Design review of a minibinder for molybdopterin synthase catalytic subunit 1

The starting design is a 75-residue minibinder that lays its first strand along an exposed strand of molybdopterin synthase catalytic subunit 1. All structures, and the effects of every sequence change, are inferred by computation rather than measured.

Target sequence: MPPRSESTCALVALREAPLSVDEVLDAVRDPASGAVVVFIGVVRDHDHGVGVNALDYSAHPSALDRLQEVCASVGARTPGVRLAAVHRIGALTVGDLAVVVAASAPHRGEAFAAARDLIDTLKAEVPIWKHQGFADGSTEWVGLP

Starting design: GEYESSLASFDKDMRALLVLLDEDGDVFYEEVFEDEDGERRAEFREVRDPEIRELARRALSREPELFLELMRALQ

The predicted pose of the binder on its target:
């Protein structure tokens, strides 16, 4: 049985603590790669007439397995790219990182294409949803599958 | 074109920022934002300001705490 390619999915995780961009960049670091892409999703305020105080991310019990499958699938479509994806779980406030994705590759085009594919597929297929809390104590529930 | 991506439809509760450092040290970024007309857009473009380019190189290399500063600089 051949070993798993170390260049496919170097880090896939769900974290309850603040995300580390350095951890994700370390995971995709490869002296043979000429290009690195990092994608971040940062919680922002949006207009509800009341300021958003917090978001809470929850994950289906299968979410980590699904994220691993998604990453492996993207890796199969983009040979030679090293990938990482981490998503924050739990309570976040404006300015917190909700998701970090990275890709490294020999060239800019490969790194960008792989990162975009992983971001799009993660959004479409990994069962993570959020709950919004507002300053008046009300909540709004968004994105449940 | 082929660059028109689904990033514009990305989660409205997030600012989505993609930063690329290539093998020549050039820096590119893409951010989803809402323009003056209320339409969500994603634009991929080269960072030409030398100070912002250097900030991005540092943030992607060894100083990840600089990402918030980078995000402000790229607005």
């Amino acid at each position: 049985m051949p070993p798993r390619s170390e260049s496919t999915c170097a880090l896939v995780a769900l974290r309850e603590a603040p995300l580390s961009v350095d951890e994700v960049l370390d995971a995709v670091r490869d002296p043979a790669s000429g290009a690195v892409v990092v994608f971040i999703g940062v919680v922002r305020d949006h207009d509800h007439g009341v300021g958003v105080n917090a978001l809470d991310y929850s994950a289906h019990p299968s979410a980590l397995d699904r994220l691993q499958e998604v990453c492996a699938s993207v890796g199969a479509r983009t040979p030679g790219v090293r990938l990482a994806a981490v998503h924050r779980i739990g309570a976040l406030t404006v300015g917190d990182l909700a998701v970090v994705v990275a890709a490294s590759a020999p060239h800019r085009g490969e790194a960008f294409a792989a990162a975009r594919d992983l971001i799009d597929t993660l959004k479409a297929e990994v069962p993570i949803w959020k709950h919004q809390g507002f300053a008046d104590g009300s909540t709004e529930w968004v994105g449940l599958p | 074109g082929e660059y028109e991506s689904s990033l514009a439809s990305f989660d409205k509760d997030m600012r989505a920022l993609l930063v690329l450092l290539d093998e020549d040290g050039d820096v590119f970024y893409e951010e989803v934002f809402e323009d003056e007309d209320g339409e969500r857009r994603a634009e991929f473009r080269e960072v030409r300001d030398p100070e912002i380019r250097e900030l991005a190189r540092r943030a992607l290399s060894r100083e990840p705490e600089l990402f918030l500063e980078l995000m402000r600089a790229l607005q």

Binder residues Asp13, Arg15, Leu17, Val19, Leu21 and Glu23 form backbone hydrogen bonds with target Arg44, Val42, Ile40, Val38, Val36 and Gly34, respectively. On one side of this pairing, binder Leu18, Leu20 and Phe44 gather around target Phe112. On the other, the binder's helices cover target Val21, Val38, Ile40 and Val42. Salt bridges sit at the ends, joining binder Asp13 to target Lys130 and binder Asp22 to target Arg108. Every substitution below is in the binder, and each step is made from and compared with the best design so far.

Step 1. Should the binder carry Phe10Asp, Lys12Glu, Met14Tyr and Arg15Tyr, its predicted affinity will fall sharply. The variant cannot be placed reliably, so its contacts are unknown. Phe10 had rested against target Phe39, Ile119 and Lys123, and Met14 against target Gly41, Val42, Tyr57 and Ala98. A charge at the former site and a bulky ring at the latter are plausible causes. The starting design stays.

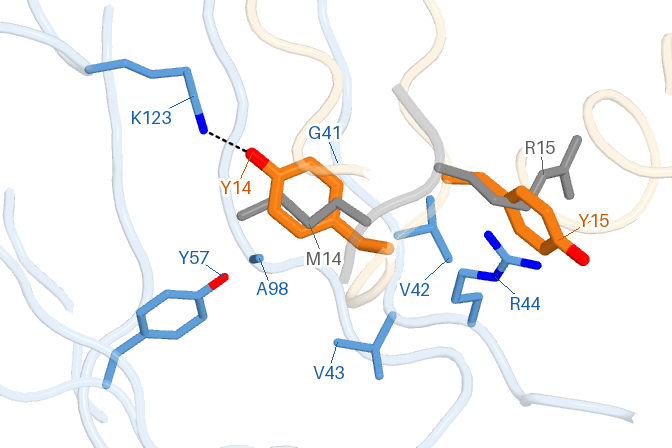
Met14Tyr and Arg15Tyr near target Val42, Arg44 and Tyr57, with old side chains in gray, new ones in orange and target residues in blue. Only one of the repeated predictions is pictured each time, with dashes for its possible hydrogen bonds; the discussion ignores those that don't recur across predictions.

Step 2. Ser6Pro with Met14Leu is likely beneficial for binding, relative to the starting design. Pro6 gives up serine's hydrogen bond to target Asp120 and lies against that residue and target Arg116. Leu14 keeps target Gly41, Val42 and Ala98, and trades Tyr57 for Val43. Leucine may fit this largely nonpolar site with less flexibility to lose, and proline may steady the loop, but their shares cannot be separated. Both are carried forward.

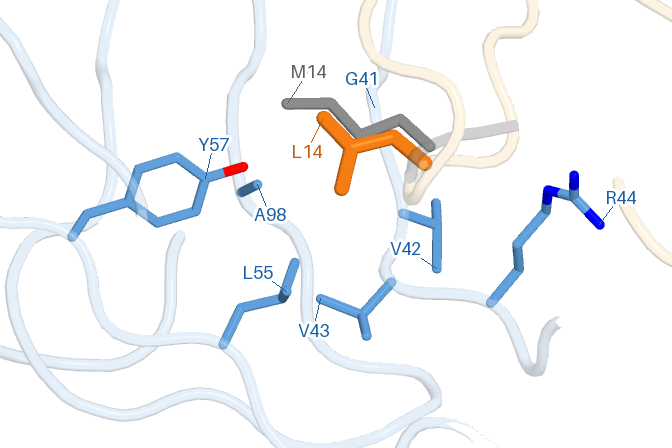
Met14Leu among target Gly41, Val42, Val43, Tyr57 and Ala98.

Step 3. Asp13Leu and Val19Trp are tried, and modelled binding drops steeply. Both positions keep their backbone pairing. Leu13 touches target Val52 and Gln132, but cannot reproduce aspartate's hydrogen bonds to target His46 and Gln132 or its salt bridge to target Lys130, which probably matters. Trp19 adds no contact, and its bulk may disturb its neighbors: binder Leu60 leaves target Val38, and binder Glu23 loses its hydrogen bond to target His107. Neither substitution is kept.

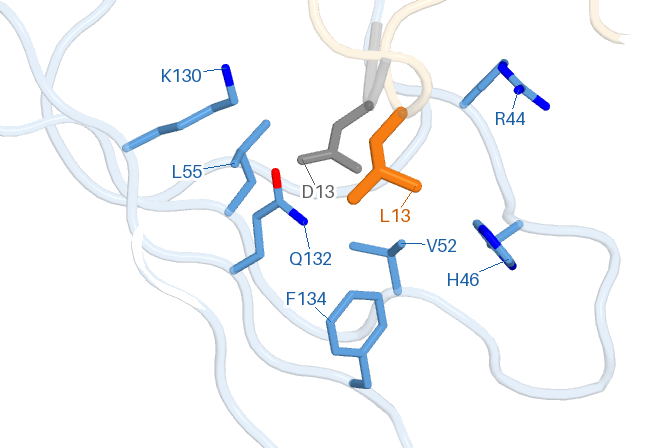
Asp13Leu beside target His46, Val52, Lys130 and Gln132.

Step 4. With Leu14Glu and Leu18Phe, the computed affinity falls. The new contacts look attractive, as Glu14 bonds to target Tyr57 and Lys123, while Phe18 leaves target Val37 and spreads over Phe39, Phe112, Ala115, Arg116 and Ile119. However, binder Pro6 and Leu7 lose their packing on the target. Taking a carboxylate out of water into a mostly nonpolar site may also cost more than its new bonds repay. The pair is dropped.

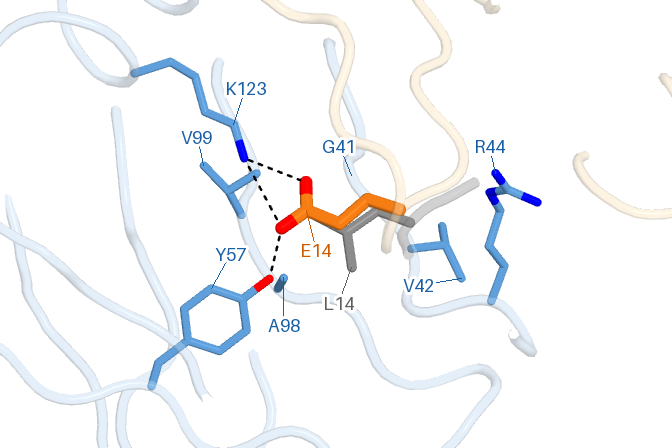
Leu14Glu near target Tyr57, Ala98 and Lys123.

Step 5. For Ser5Val, Leu20Gly, Phe44Leu and Leu60Phe, the model expects binding to rise. Leu60 reached only target Val38, whereas Phe60 also covers target Leu25 and Val36, a greasy patch suited to a broad ring. Gly20 surrenders leucine's packing on target Val37, Arg108 and Phe112, Leu44 still meets that Phe112, and Val5 only grazes target Arg116. Elsewhere, binder Ser9 gains a hydrogen bond to target Asp120, and binder Asp11 a salt bridge to target Lys123, although other loop contacts go. Phe60 is an appealing explanation, but it is not tested alone. All four are carried forward.

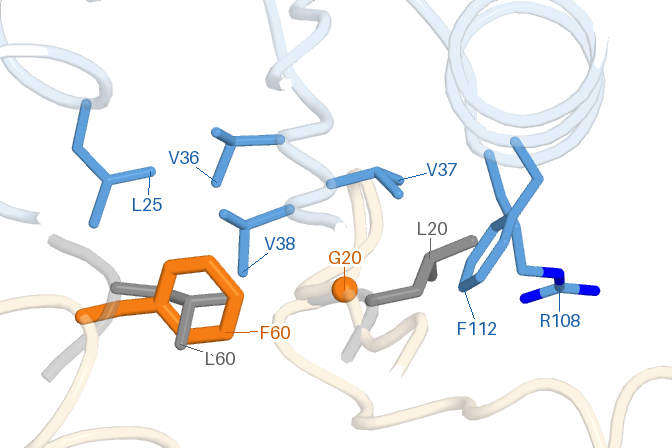
Leu60Phe and Leu20Gly with target Leu25, Val36, Val37, Val38 and Phe112.

Step 6. Due to Asp13Gly, Arg15Gly, Leu17Tyr and Gly20Gln, the predicted interaction is severely undermined. No dependable arrangement of the complex emerges. Positions 13, 15 and 17 all took part in the backbone pairing, and glycines probably loosen that stretch, besides removing the polar contacts of the Asp13 side chain. The set is discarded.

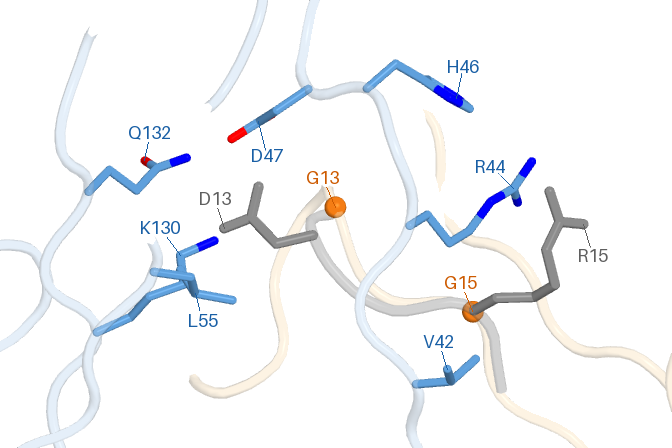
Asp13Gly and Arg15Gly near target Val42, Arg44, His46 and Lys130.

Step 7. Should the binder carry Pro6Phe, Leu14Glu, Leu17Ala and Phe60Leu, its affinity is expected to fall a long way. Its placement is too uncertain to read contacts from. The set puts a charge where Leu14 met target Val42 and Ala98, removes the ring covering target Leu25 and Val36, and gives the paired strand a weaker strand former. Any of these could contribute, and none of the substitutions is kept.

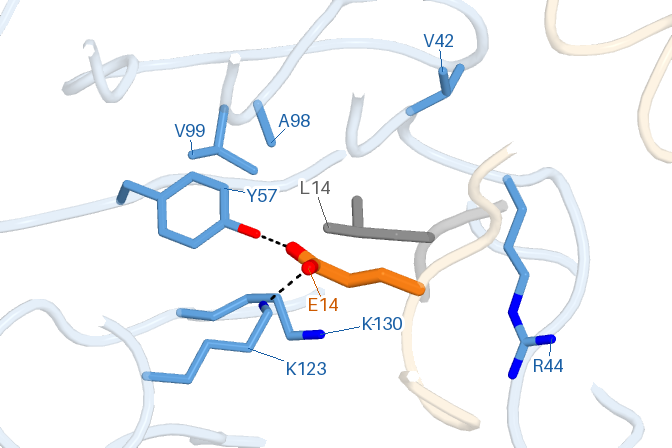
Leu14Glu with target Val42, Tyr57, Ala98 and Lys123.

Step 8. The combination of Glu23Pro, Glu30Pro, Phe60Arg and Pro64Asp is likely very detrimental to binding. The model finds no trustworthy bound structure, so only the old contacts offer clues. Glu23 bonded to target Gly34, His107 and Arg108, and Glu30 to target Arg116, and proline has neither their carboxylate nor a backbone NH. Arg60 would bring a charge to the greasy patch, and Asp64 could repel target Asp22. The best design so far stands.

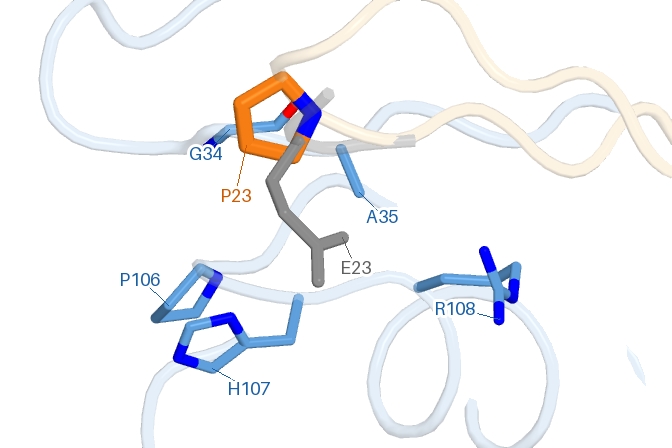
Glu23Pro, with the variant laid onto the earlier design's pose, beside target Gly34, His107 and Arg108.

Step 9. Lys12Gln, Leu14Val, Leu21Ile and Asp22His are tried, and binding holds about steady, per the model. Val14 keeps leucine's contacts except target Val43, Ile21 preserves the pairing with target Val36, and Gln12 makes a backbone hydrogen bond with target Arg44. His22 loses the salt bridge to target Arg108 but still lies against it. Binder Phe10 gains packing as Pro6 and Ser9 leave target Asp120, so gains may offset losses. The set is not adopted.

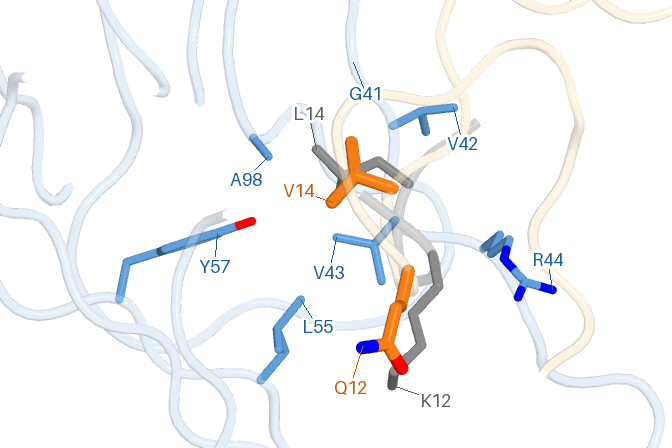
Leu14Val and Lys12Gln near target Val42, Val43, Arg44 and Ala98.

Step 10. With Arg15Ala and Leu18Met, predicted affinity stays about where it was. Ala15 keeps the backbone bond to target Val42 and removes a positive charge from beside target Arg44. Met18 retains leucine's partners and extends to target Ala115 and Arg116. These apparent gains may be cancelled as binder Asp13 loses its hydrogen bond to target Gln132 and binder Met71 leaves target Ile40. Neither substitution is retained.

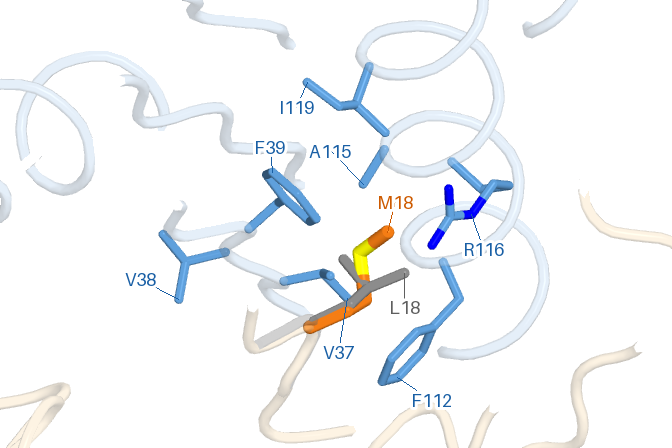
Leu18Met among target Val37, Phe39, Phe112, Ala115 and Arg116.

Step 11. For Arg15Glu, Leu18Phe, Tyr29Ile and Glu30Ile, the model expects binding to fall. Glu15 lies against target Arg44 without forming a salt bridge, Phe18 adds target Ala115, Arg116 and Ile119, and Ile29 loses tyrosine's faint contact with target Phe112. Ile30 exchanges the salt bridge to target Arg116 for packing on that Phe112. As in step 4, a ring at position 18 accompanies lost loop contacts with target Asp120, so crowding may contribute alongside the missing salt bridge. The set is dropped.

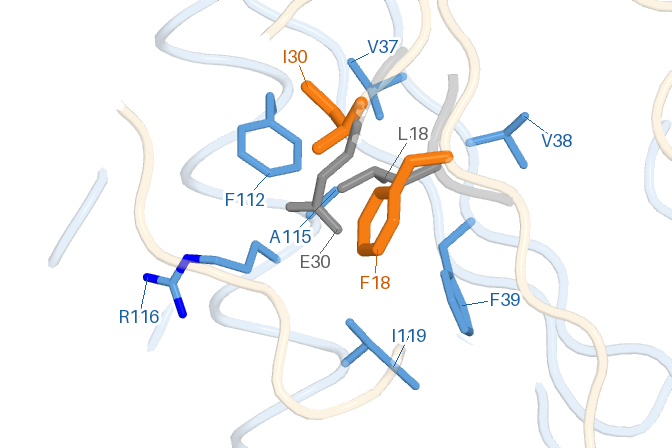
Leu18Phe and Glu30Ile near target Phe112, Arg116 and Ile119.

Step 12. Due to Asp11Trp, Leu14Trp, Phe28Gln and Arg62Asn, the modelled interaction is undermined. Both tryptophans reach target Phe39, Ile119 and Lys123, and Gln28 adds a hydrogen bond to target Arg108. But the salt bridges from Asp11 to target Lys123 and Lys130, and from Arg62 to target Asp26, disappear, and the binder shifts. The large rings may win their contacts at the expense of the overall fit. Nothing is carried forward.

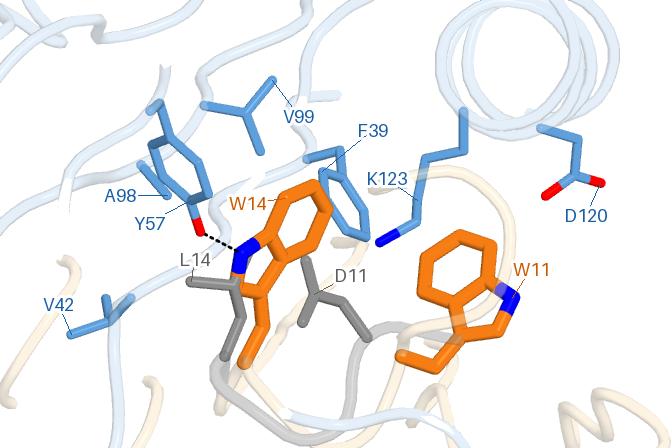
Leu14Trp and Asp11Trp with target Phe39, Tyr57, Val99 and Lys123.

Step 13. Should the binder carry Leu14Glu, Arg15Leu, Leu18Met and Glu30Val, its computed affinity will fall. Glu14 bonds to target Tyr57 and Lys123 but abandons leucine's packing, and binder Asp11 loses its own bridge to that lysine, suggesting competition. Val30 trades the bridge to target Arg116 for contact with target Phe112. New packing by Leu15 on target Arg44 and Met18 on target Arg116 apparently does not compensate, and the variant is set aside.

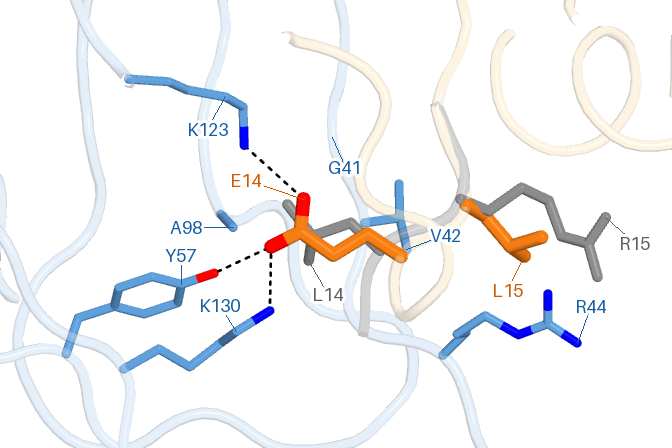
Leu14Glu and Arg15Leu beside target Arg44, Tyr57 and Lys123.

Step 14. Lys12Pro with Arg15Ala is likely neutral for binding, relative to the best design so far. Lys12 only brushed the target, while Pro12 makes a backbone hydrogen bond with target Arg44. Ala15 rests on the same arginine and stays paired with target Val42. Relieving the like charges again brings no clear benefit, suggesting that their repulsion is mild. The pair is not adopted.

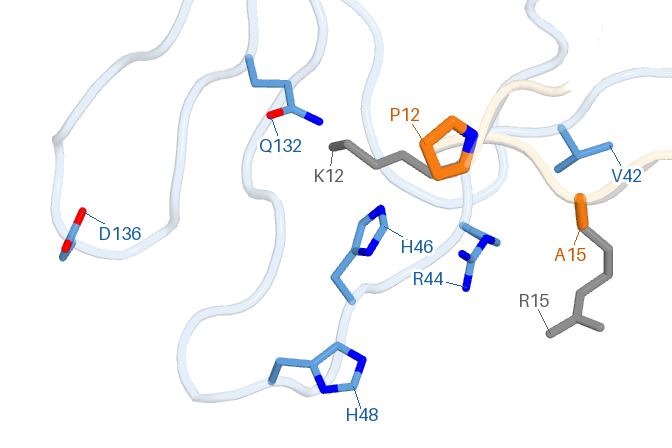
Arg15Ala and Lys12Pro near target Val42, Arg44 and His46.

Step 15. Arg15Ala and Ala16Val are tried, and modelled binding holds roughly steady. Ala15 behaves as before, Val16 meets target Phe39 just as alanine did, and binder Leu18 picks up target Ile119. Position 16 seems to have room for a slightly larger side chain without rewarding it. The best design so far is unchanged.

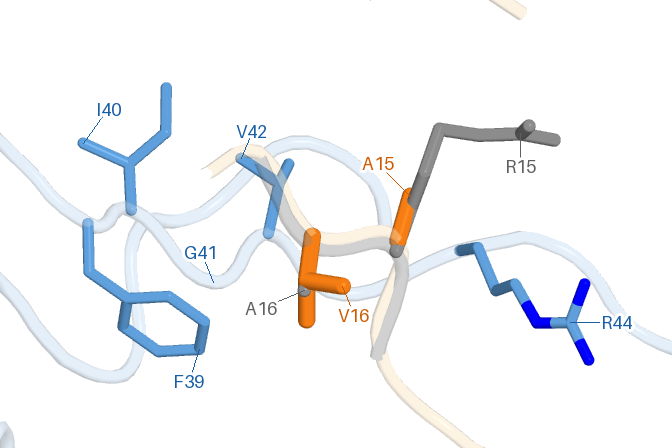
Arg15Ala and Ala16Val along target Phe39, Val42 and Arg44.

Step 16. With Lys12Asp, Asp13Asn, Glu30Thr and Arg62Glu, the predicted affinity falls. Asp12 makes a backbone bond with target Arg44. Asn13 hydrogen bonds to target Lys130 and Gln132, but lacks aspartate's salt bridge and its bond to target His46. Thr30 and Glu62 forfeit the bridges to target Arg116 and Asp26, respectively. Lost charge pairing is a reasonable explanation, though no single position can be blamed. The set is rejected.

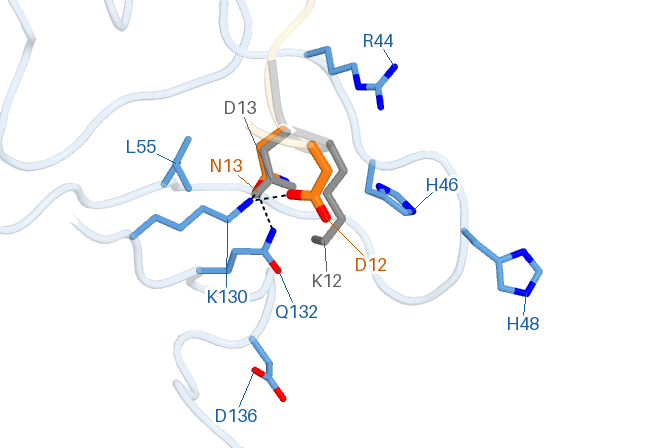
Asp13Asn and Lys12Asp near target Arg44, His46, Lys130 and Gln132.

The best design overall comes from step 5 and carries Ser5Val, Ser6Pro, Met14Leu, Leu20Gly, Phe44Leu and Leu60Phe. It is predicted to bind far better than the start, and its interface is modelled with confidence.

Final design: GEYEVPLASFDKDLRALLVGLDEDGDVFYEEVFEDEDGERRAELREVRDPEIRELARRAFSREPELFLELMRALQ

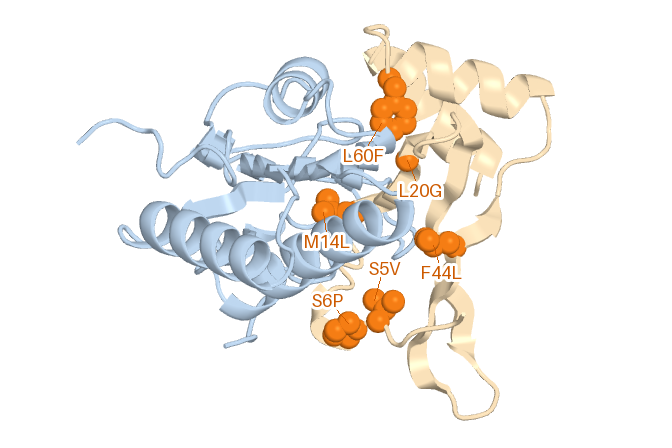
The whole final complex, with the target in pale blue, the binder in pale orange and the side chains that differ from the start as orange spheres.

Because every step combines substitutions, the preferences of single positions remain inferences. The predictions favor a binder whose residues 13 to 23 pair with the target from Arg44 to Gly34, without glycine or proline at the pairing positions. Glycine is tolerated between them, at binder position 20. For binder side chains, they favor aspartate at 13, facing target His46, Lys130 and Gln132, and a compact aliphatic residue such as leucine or valine at 14. Leucine or methionine suits 18, against target Val37, Phe39 and Phe112. Phenylalanine at 60, with binder Phe67 and Met71, covers the nonpolar surface around target Leu25, Val38 and Ile40.

Around that core, the predictions favor keeping binder Asp11, Glu23, Glu30 and Arg62 opposite target Lys123, His107, Arg116 and Asp26, respectively. They allow the binder glutamine or proline at 12, alanine at 15, valine at 16, isoleucine at 21 and histidine at 22. They disfavor variants that replace Asp13, put glutamate or a large ring at 14, put phenylalanine at 18, or trade the outer salt bridges for hydrophobic contact, even when the new side chains touch more of the target.